# Nanobody variants against a thioredoxin domain-containing protein

The target is a thioredoxin domain-containing protein from Xanthomonadaceae.

Target sequence: MRGRWLAVIATAAAAGVLAGQWAGGHFAAPPSPDLAGMAPGGAVEGQRLPDDMTLSLRDGRPLRLAELRGRPLLINVWASWCAPCIEEMPELAAFSAEQGETGVRVIGLALDTPEAVEAFLARVPVPYPIAIEPPGPADSSVALGNARGLLPYTVLIDADGRLHKRKLGPFAPGEIAGWAHRAN

Starting nanobody, numbered sequentially rather than by an antibody scheme: EVQLVESGGGVVQPGGSLRLSCAASGFTGIVGAMYWYRQAAGIERELIASINRAGDTYYVDSVKGRFTISRDNSENTMYLQMNSLRAEDTGLYYCTAMILITYGDPIVFQQYWGQGTLVTVSS

Modelled complex:
Amino acid sequence: MRGRWLAVIATAAAAGVLAGQWAGGHFAAPPSPDLAGMAPGGAVEGQRLPDDMTLSLRDGRPLRLAELRGRPLLINVWASWCAPCIEEMPELAAFSAEQGETGVRVIGLALDTPEAVEAFLARVPVPYPIAIEPPGPADSSVALGNARGLLPYTVLIDADGRLHKRKLGPFAPGEIAGWAHRAN
Amino acid sequence: EVQLVESGGGVVQPGGSLRLSCAASGFTGIVGAMYWYRQAAGIERELIASINRAGDTYYVDSVKGRFTISRDNSENTMYLQMNSLRAEDTGLYYCTAMILITYGDPIVFQQYWGQGTLVTVSS
């Protein structure tokens, strides 16, 4: 049932940009929606992530993704209110716990508030690091190729820091290990 | 077809109030988190407030105490009550929502955008 990627809904309708000019200050004719702040794409498969790409851990410390090269990296994008995200977390936790020092590194990227994430993790702890970021049209998941803002969304980054593959939607039970196996 | 429709924008004097609405329709499913963004002329768009389905809220510092976000899950509608408006609040206000569309594999929330409603604060 799950694990097929093709629920990608093409609702990225047309950002018709009909911006009026701002004249005489900060007032304008009513503009058409301007989505110019939304990143147009982010990384595609095979592309190396930017060297300066950085996530903010729960304690506020930065995590530079380039410093994690040398091992495959799995980043799971989730939110505490997202039921299909939550349903797959035990499988991610089990997968992460089975990885040794040379296996796939697992990181969660929560597009959520710090308060909601901390409340959730107090009840459902995971063994891998969690970064937190406010959701938005240019959040870090977009740089990871999540241009349509899907949840759950998972990427596998190879040891050289290149986007290897993406998973749209939740993993089925037992699916992660095989999916992540070919990172090297 | 999924639609997000904003309303309630307009011209108001400094210190005044406006109430924005964003109604989601055209789907069968669940609306997850909902958000208000603001874009002023020459400035990058910014998230100003969010609310999840459970009612947990977030505000940026510049609007805390003046703006209140709320939602009615039975109507799939979000509101932004804007009080004590200032000239710096002038801009295009648009909503986004994470919506779970029923049917299909995989089951995902997807982000949708409204067209925006203009708020002008001027004397």
């Amino acid at each position: 049932m799950r694990g097929r990627w093709l629920a990608v809904i093409a609702t990225a309708a047309a950002a018709g940009v009909l911006a009026g000019q701002w004249a005489g200050g900060h007032f304008a004719a009513p503009p058409s929606p301007d989505l110019a702040g939304m990143a147009p794409g982010g990384a595609v498969e095979g592309q190396r992530l930017p060297d300066d790409m950085t996530l903010s851990l729960r304690d506020g410390r930065p995590l530079r993704l380039a410093e994690l090269r040398g091992r495959p990296l799995l980043i799971n994008v989730w939110a505490s209110w997202c039921a299909p995200c939550i349903e797959e977390m035990p499988e991610l936790a089990a997968f992460s716990a089975e990885q040794g020092e040379t296996g796939v590194r697992v990181i969660g990227l929560a597009l959520d508030t710090p308060e909601a994430v901390e409340a959730f993790l107090a009840r459902v702890p995971v063994p891998y690091p969690i970064a937190i970021e406010p959701p938005g049209p240019a959040d870090s998941s977009v740089a990871l190729g999540n241009a349509r803002g899907l949840l759950p969304y998972t990427v596998l980054i190879d040891a050289d820091g290149r986007l290897h593959k993406r998973k749209l939607g939740p993993f089925a039970p037992g699916e992660i290990a095989g999916w992540a196996h070919r990172a090297n | 077809e999924v639609q997000l429709v904003e309303s309630g924008g307009g011209v108001v004097q400094p210190g005044g109030s406006l109430r924005l609405s964003c109604a989601a329709s055209g789907f069968t499913g669940i609306v997850g988190a909902m958000y208000w963004y603001r874009q002023a002329a020459g400035i990058e768009r910014e998230l100003i407030a969010s609310i999840n389905r459970a009612g947990d809220t977030y505000y940026v510092d510049s609007v805390k105490g003046r703006f209140t976000i709320s939602r009615d899950n039975s109507e799939n509608t979000m509101y932004l009550q804007m009080n004590s408006l200032r000239a710096e609040d002038t801009g295009l206000y648009y909503c986004t929502a994470m919506i779970l569309i029923t049917y299909g594999d995989p089951i995902v929330f997807q982000q949708y955008w409204g067209q925006g409603t203009l708020v002008t604060v001027s004397s």

All structures and binding changes here come from computational modelling, not from measurement.

## Trial 1: Y58L

Problem: Does Y58L give the starting nanobody better affinity for the target?

Solution: No, predicted affinity is poorer. Binder Y58, in CDR2, rests against target T113. Leucine keeps that contact, but the binder shifts, suggesting that a flat ring suits this loop better than a branched side chain.

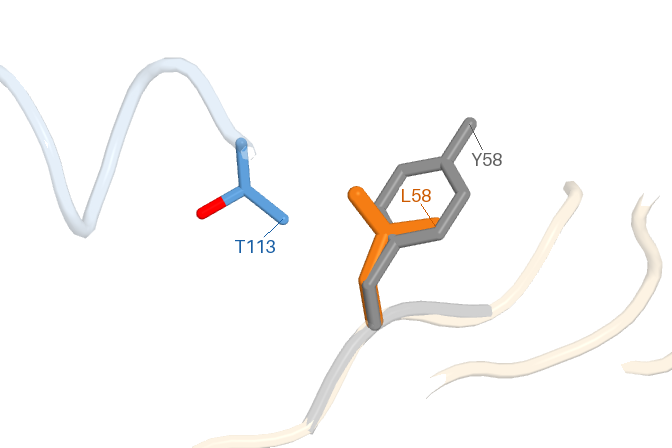
Y58L beside target T113, with the old side chain gray, the new one orange and target residues blue. The close-ups each come from a single predicted structure, whose polar contacts are dashed; some don't hold up in repeat predictions, and the text doesn't count them.

## Trial 2: Y112T

Problem: Tag the Y112T variant as better, worse or a tie.

Solution: Far worse, the model predicts. Neither residue at this CDR3 position touches the target consistently, yet the pose changes. The contacts do not explain the loss.

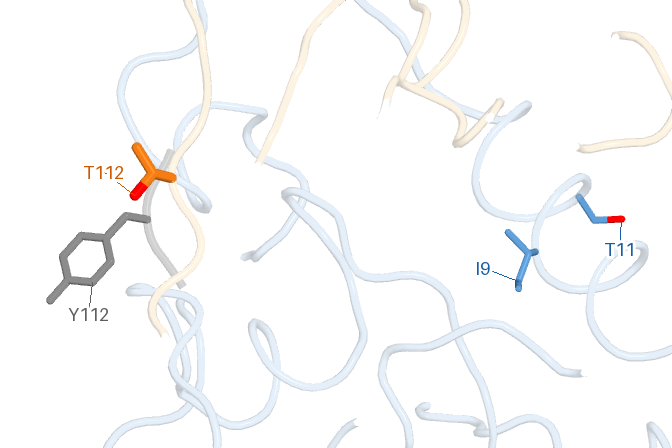
Y112T with target I9 and T11.

## Trial 3: D105G+F109S

Problem: Give a verdict on D105G+F109S: tighter, looser or the same binding?

Solution: Much looser, as modelled. In CDR3, binder D105 has no regular partner, whereas F109 nestles against target W81, C82 and P84 and forms a backbone hydrogen bond with target L151. The variant cannot be placed reliably. Losing the ring from that hydrophobic patch is a plausible cause, though this trial does not separate the mutations.

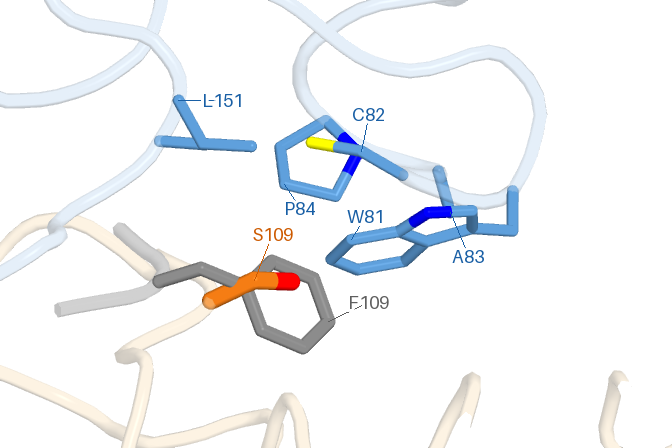
F109S with target W81, C82, P84 and L151.

## Trial 4: Y35N

Problem: Does Y35N confer improved recognition of the target?

Solution: No, predicted recognition worsens sharply. Binder Y35, in CDR1, lies against target P135, and with asparagine no convincing complex emerges. Aromatic rings stack well on proline, and a small polar amide probably cannot replace that surface.

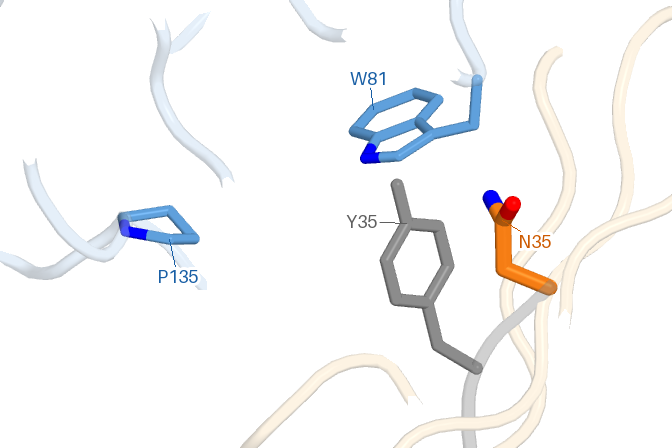
Y35N with target W81 and P135.

## Trial 5: F109H

Problem: Would F109H hurt how the binder sticks to the target?

Solution: Yes, it is predicted to hurt. In a shifted pose, histidine retains phenylalanine's contacts with target W81, C82 and P84 and the backbone bond to L151. Its smaller, more polar ring seems a poorer match for this nonpolar patch.

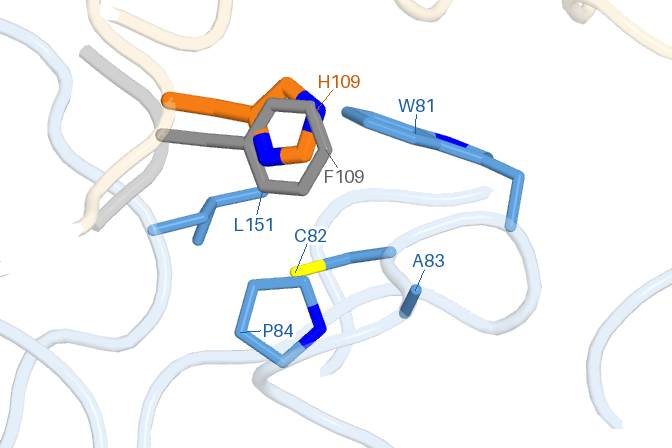
F109H with target W81, C82, P84 and L151.

## Trial 6: F109D

Problem: Make a call on F109D: keep, cut or indifferent?

Solution: Cut; computed binding worsens greatly. Phenylalanine's fit against target W81, C82 and P84 gives way to an uncertain placement. Aspartate both removes the ring and brings a charge that is costly to bury, which may be why it fares worse than histidine.

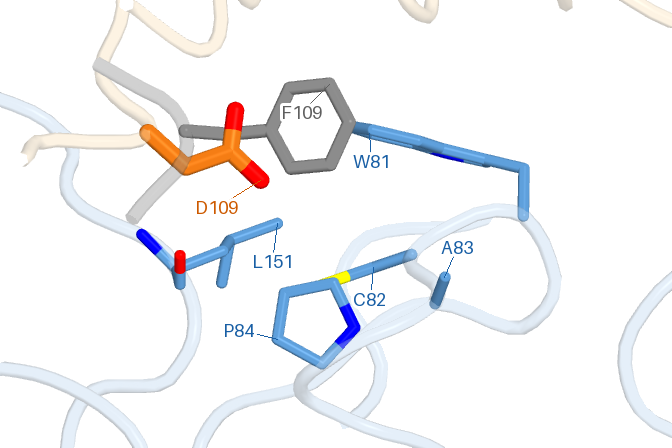
F109D with target W81, C82, P84 and L151.

## Trial 7: A33R+Y58R

Problem: Does A33R+Y58R give better affinity than the best design so far has?

Solution: No, expected affinity is far poorer. Binder A33, in CDR1, touches target W81, while binder Y58 meets target T113. With two long, charged arginines, the model finds no dependable pose. Crowding at 33 or the lost ring at 58 could each contribute.

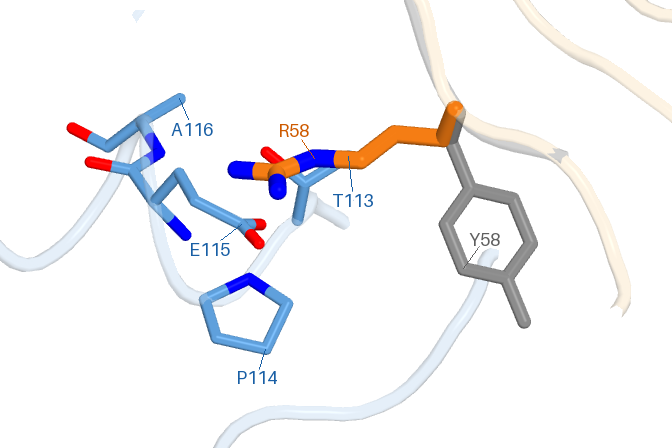
Y58R with target T113, P114, E115 and A116.

## Trial 8: G32S+D105G

Problem: Is G32S+D105G better, worse or a tie?

Solution: Worse, by prediction. Binder G32, in CDR1, only grazes target W81, and serine makes fuller contact. Binder position 105 still lacks a steady partner. As the pose adjusts, binder Y103 gains packing and a hydrogen bond with target R148. These additions do not explain the decline; removing one glycine and adding another may alter the loops' preferred shapes.

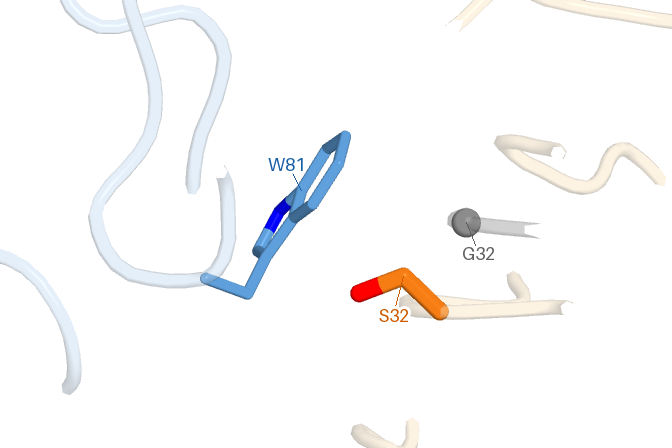
G32S with target W81.

## Trial 9: Y112A

Problem: Is binding tighter, looser or the same with Y112A?

Solution: Far looser, according to the model. Binder Y112 has no lasting target contact, yet alanine leaves the whole pose in doubt. Since threonine also fares badly, the tyrosine may support the shape of CDR3.

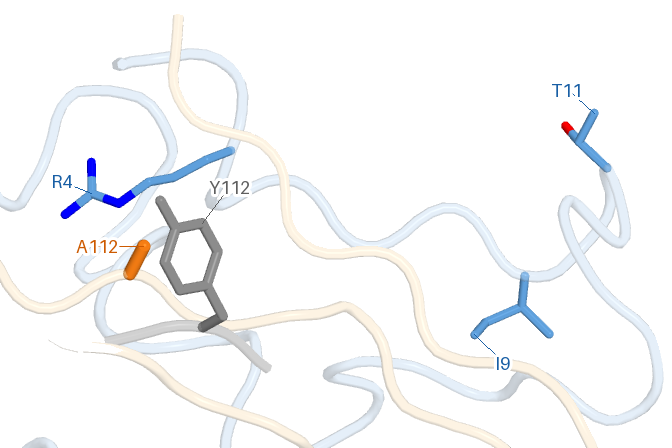
Y112A with target R4, I9 and T11.

## Trial 10: Y103L

Problem: Does Y103L improve recognition of the target?

Solution: Yes, predicted recognition improves. Binder Y103, in CDR3, makes no consistent contact, while leucine brushes target R148 and L150. The binder moves, and its V108 loses contact with target L151. A smaller hydrophobic side chain may be easier to accommodate, but the contacts give no clear reason. Y103L is carried forward.

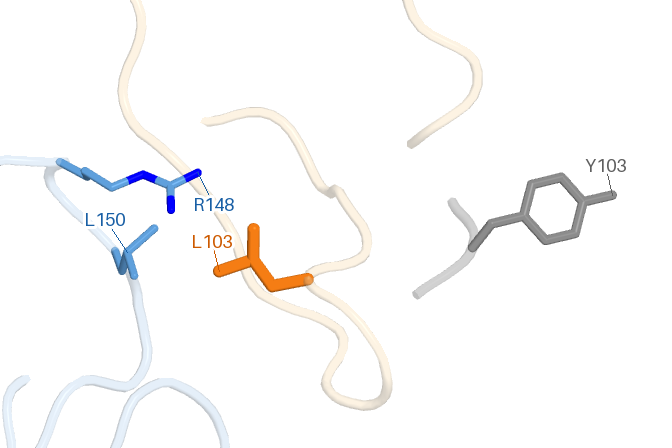
Y103L with target R148 and L150.

## Trial 11: Q111Y

Problem: Would adding Q111Y hurt the binder's grip on the target?

Solution: Yes, it is expected to hurt badly. Binder Q111, in CDR3, sits against target G149, and their backbones share a hydrogen bond. Tyrosine yields no trustworthy pose, perhaps because its rigid ring fits poorly so close to the target backbone.

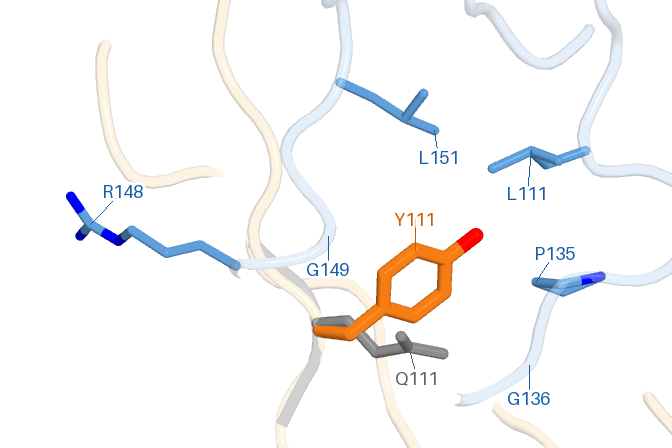
Q111Y with target P135, G136, R148 and G149.

## Trial 12: F109L+Q111L

Problem: What is the call on F109L+Q111L: keep, cut or indifferent?

Solution: Cut; modelled binding is much weaker. Binder L109 retains the contacts with target W81, C82, P84 and L151, and binder L111 those with target G149. The altered pose even brings binder Y58 against target E115 and binder V108 against target L151. Contacts alone therefore do not account for the result. The missing ring at 109, the lost polarity at 111, or both may matter.

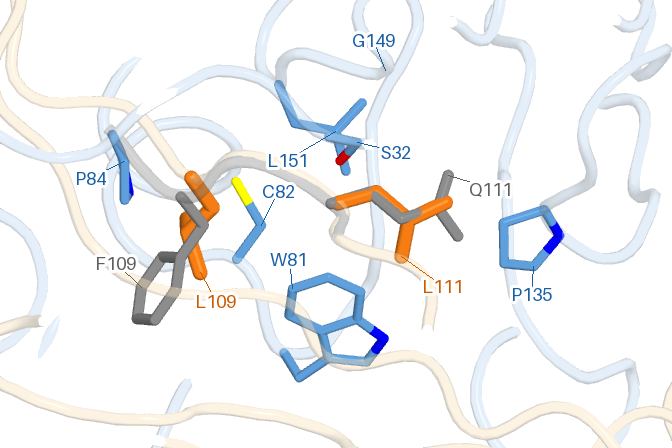
F109L+Q111L with target W81, C82, P84, G149 and L151.

## Trial 13: Q111R

Problem: Does Q111R raise affinity above that of the best design so far?

Solution: Yes, predicted affinity is far better. With a shift in pose, arginine preserves glutamine's packing and backbone bond at target G149. It adds a salt bridge to target D139, a hydrogen bond to the backbone of G136 and a backbone-to-backbone bond with R148. Its flexible chain and positive tip probably suit this acidic, polar site as neutral glutamine, tyrosine and leucine cannot. Q111R is kept alongside Y103L.

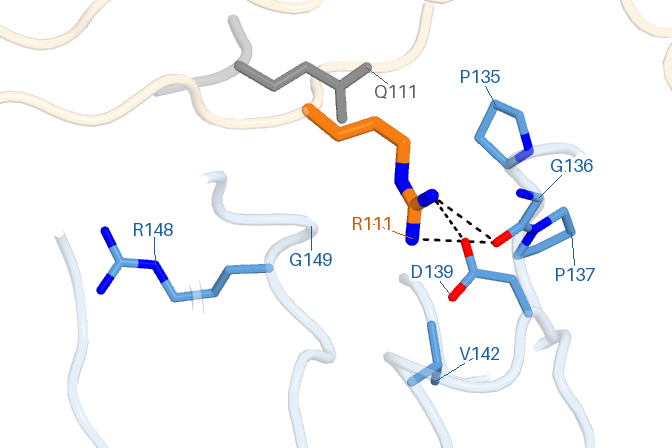
Q111R with target G136, D139, R148 and G149.

## Trial 14: Y35W+F109W

Problem: Label Y35W+F109W as better, worse or a tie.

Solution: Much worse in the prediction. Binder Y35 covers target P135, and binder F109 fits against target W81, C82 and P84. With tryptophan at both, no reliable complex is found. The larger rings may overfill one or both sites, but neither mutation is tested alone.

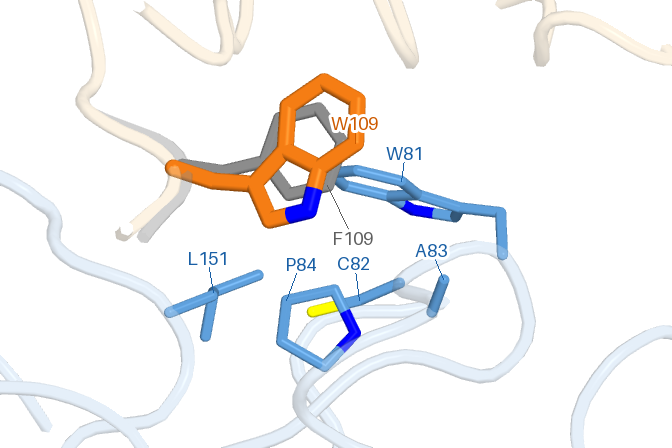
F109W with target W81, C82, P84 and L151.

## Trial 15: N52T+P106G

Problem: What is the verdict on N52T+P106G: tighter, looser or the same?

Solution: Tighter, as computed. At binder position 52, in CDR2, threonine touches target W81 as asparagine does. In CDR3, glycine gives up proline's glancing contacts with target L168, G169 and P170. The pose changes, and binder V108 now settles against target L150, L151 and G169. Threonine's methyl group may suit the tryptophan, or glycine may let the loop relax; their contributions cannot be separated. Both are kept.

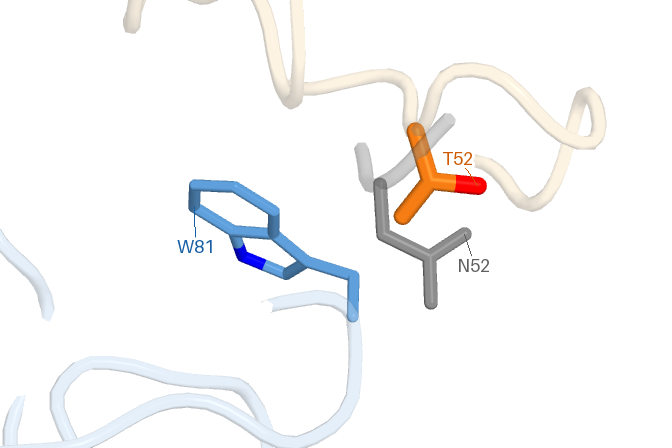
N52T with target W81.

## The best design and what the target favors

The best design overall carries N52T+Y103L+P106G+Q111R and is predicted to bind far better than the starting nanobody.

Final sequence: EVQLVESGGGVVQPGGSLRLSCAASGFTGIVGAMYWYRQAAGIERELIASITRAGDTYYVDSVKGRFTISRDNSENTMYLQMNSLRAEDTGLYYCTAMILITLGDGIVFQRYWGQGTLVTVSS

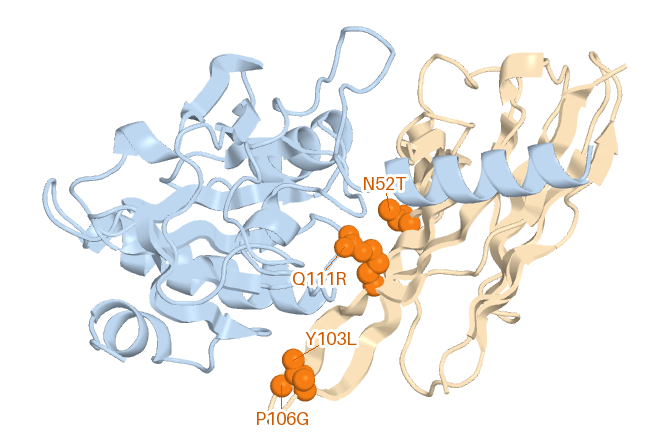
The final complex, with the target pale blue, the binder pale orange and side chains that differ from the start as orange spheres.

The predictions favor a CDR3 that pairs its backbone with the target loop from R148 to L151 and supplies two anchors: phenylalanine at 109 for the hydrophobic patch of target W81, C82 and P84, and arginine at 111 for target D139.

Around these, they favor tyrosine at binder 35 against target P135, tyrosine at binder 58 against target T113, and leucine at binder 103, which ends up against target L168. Binder T52 and G106 are favored as a pair. Binder A33 and M98 also flank target W81, while framework residues Y37, R45 and W113 cover the target's P135 to P137 stretch.

The predictions argue against polar or charged residues at binder 109, tyrosine at 111, paired arginines at 33 and 58, and paired tryptophans at 35 and 109. They also disfavor shrinking binder Y112, which appears to matter even without a steady target contact.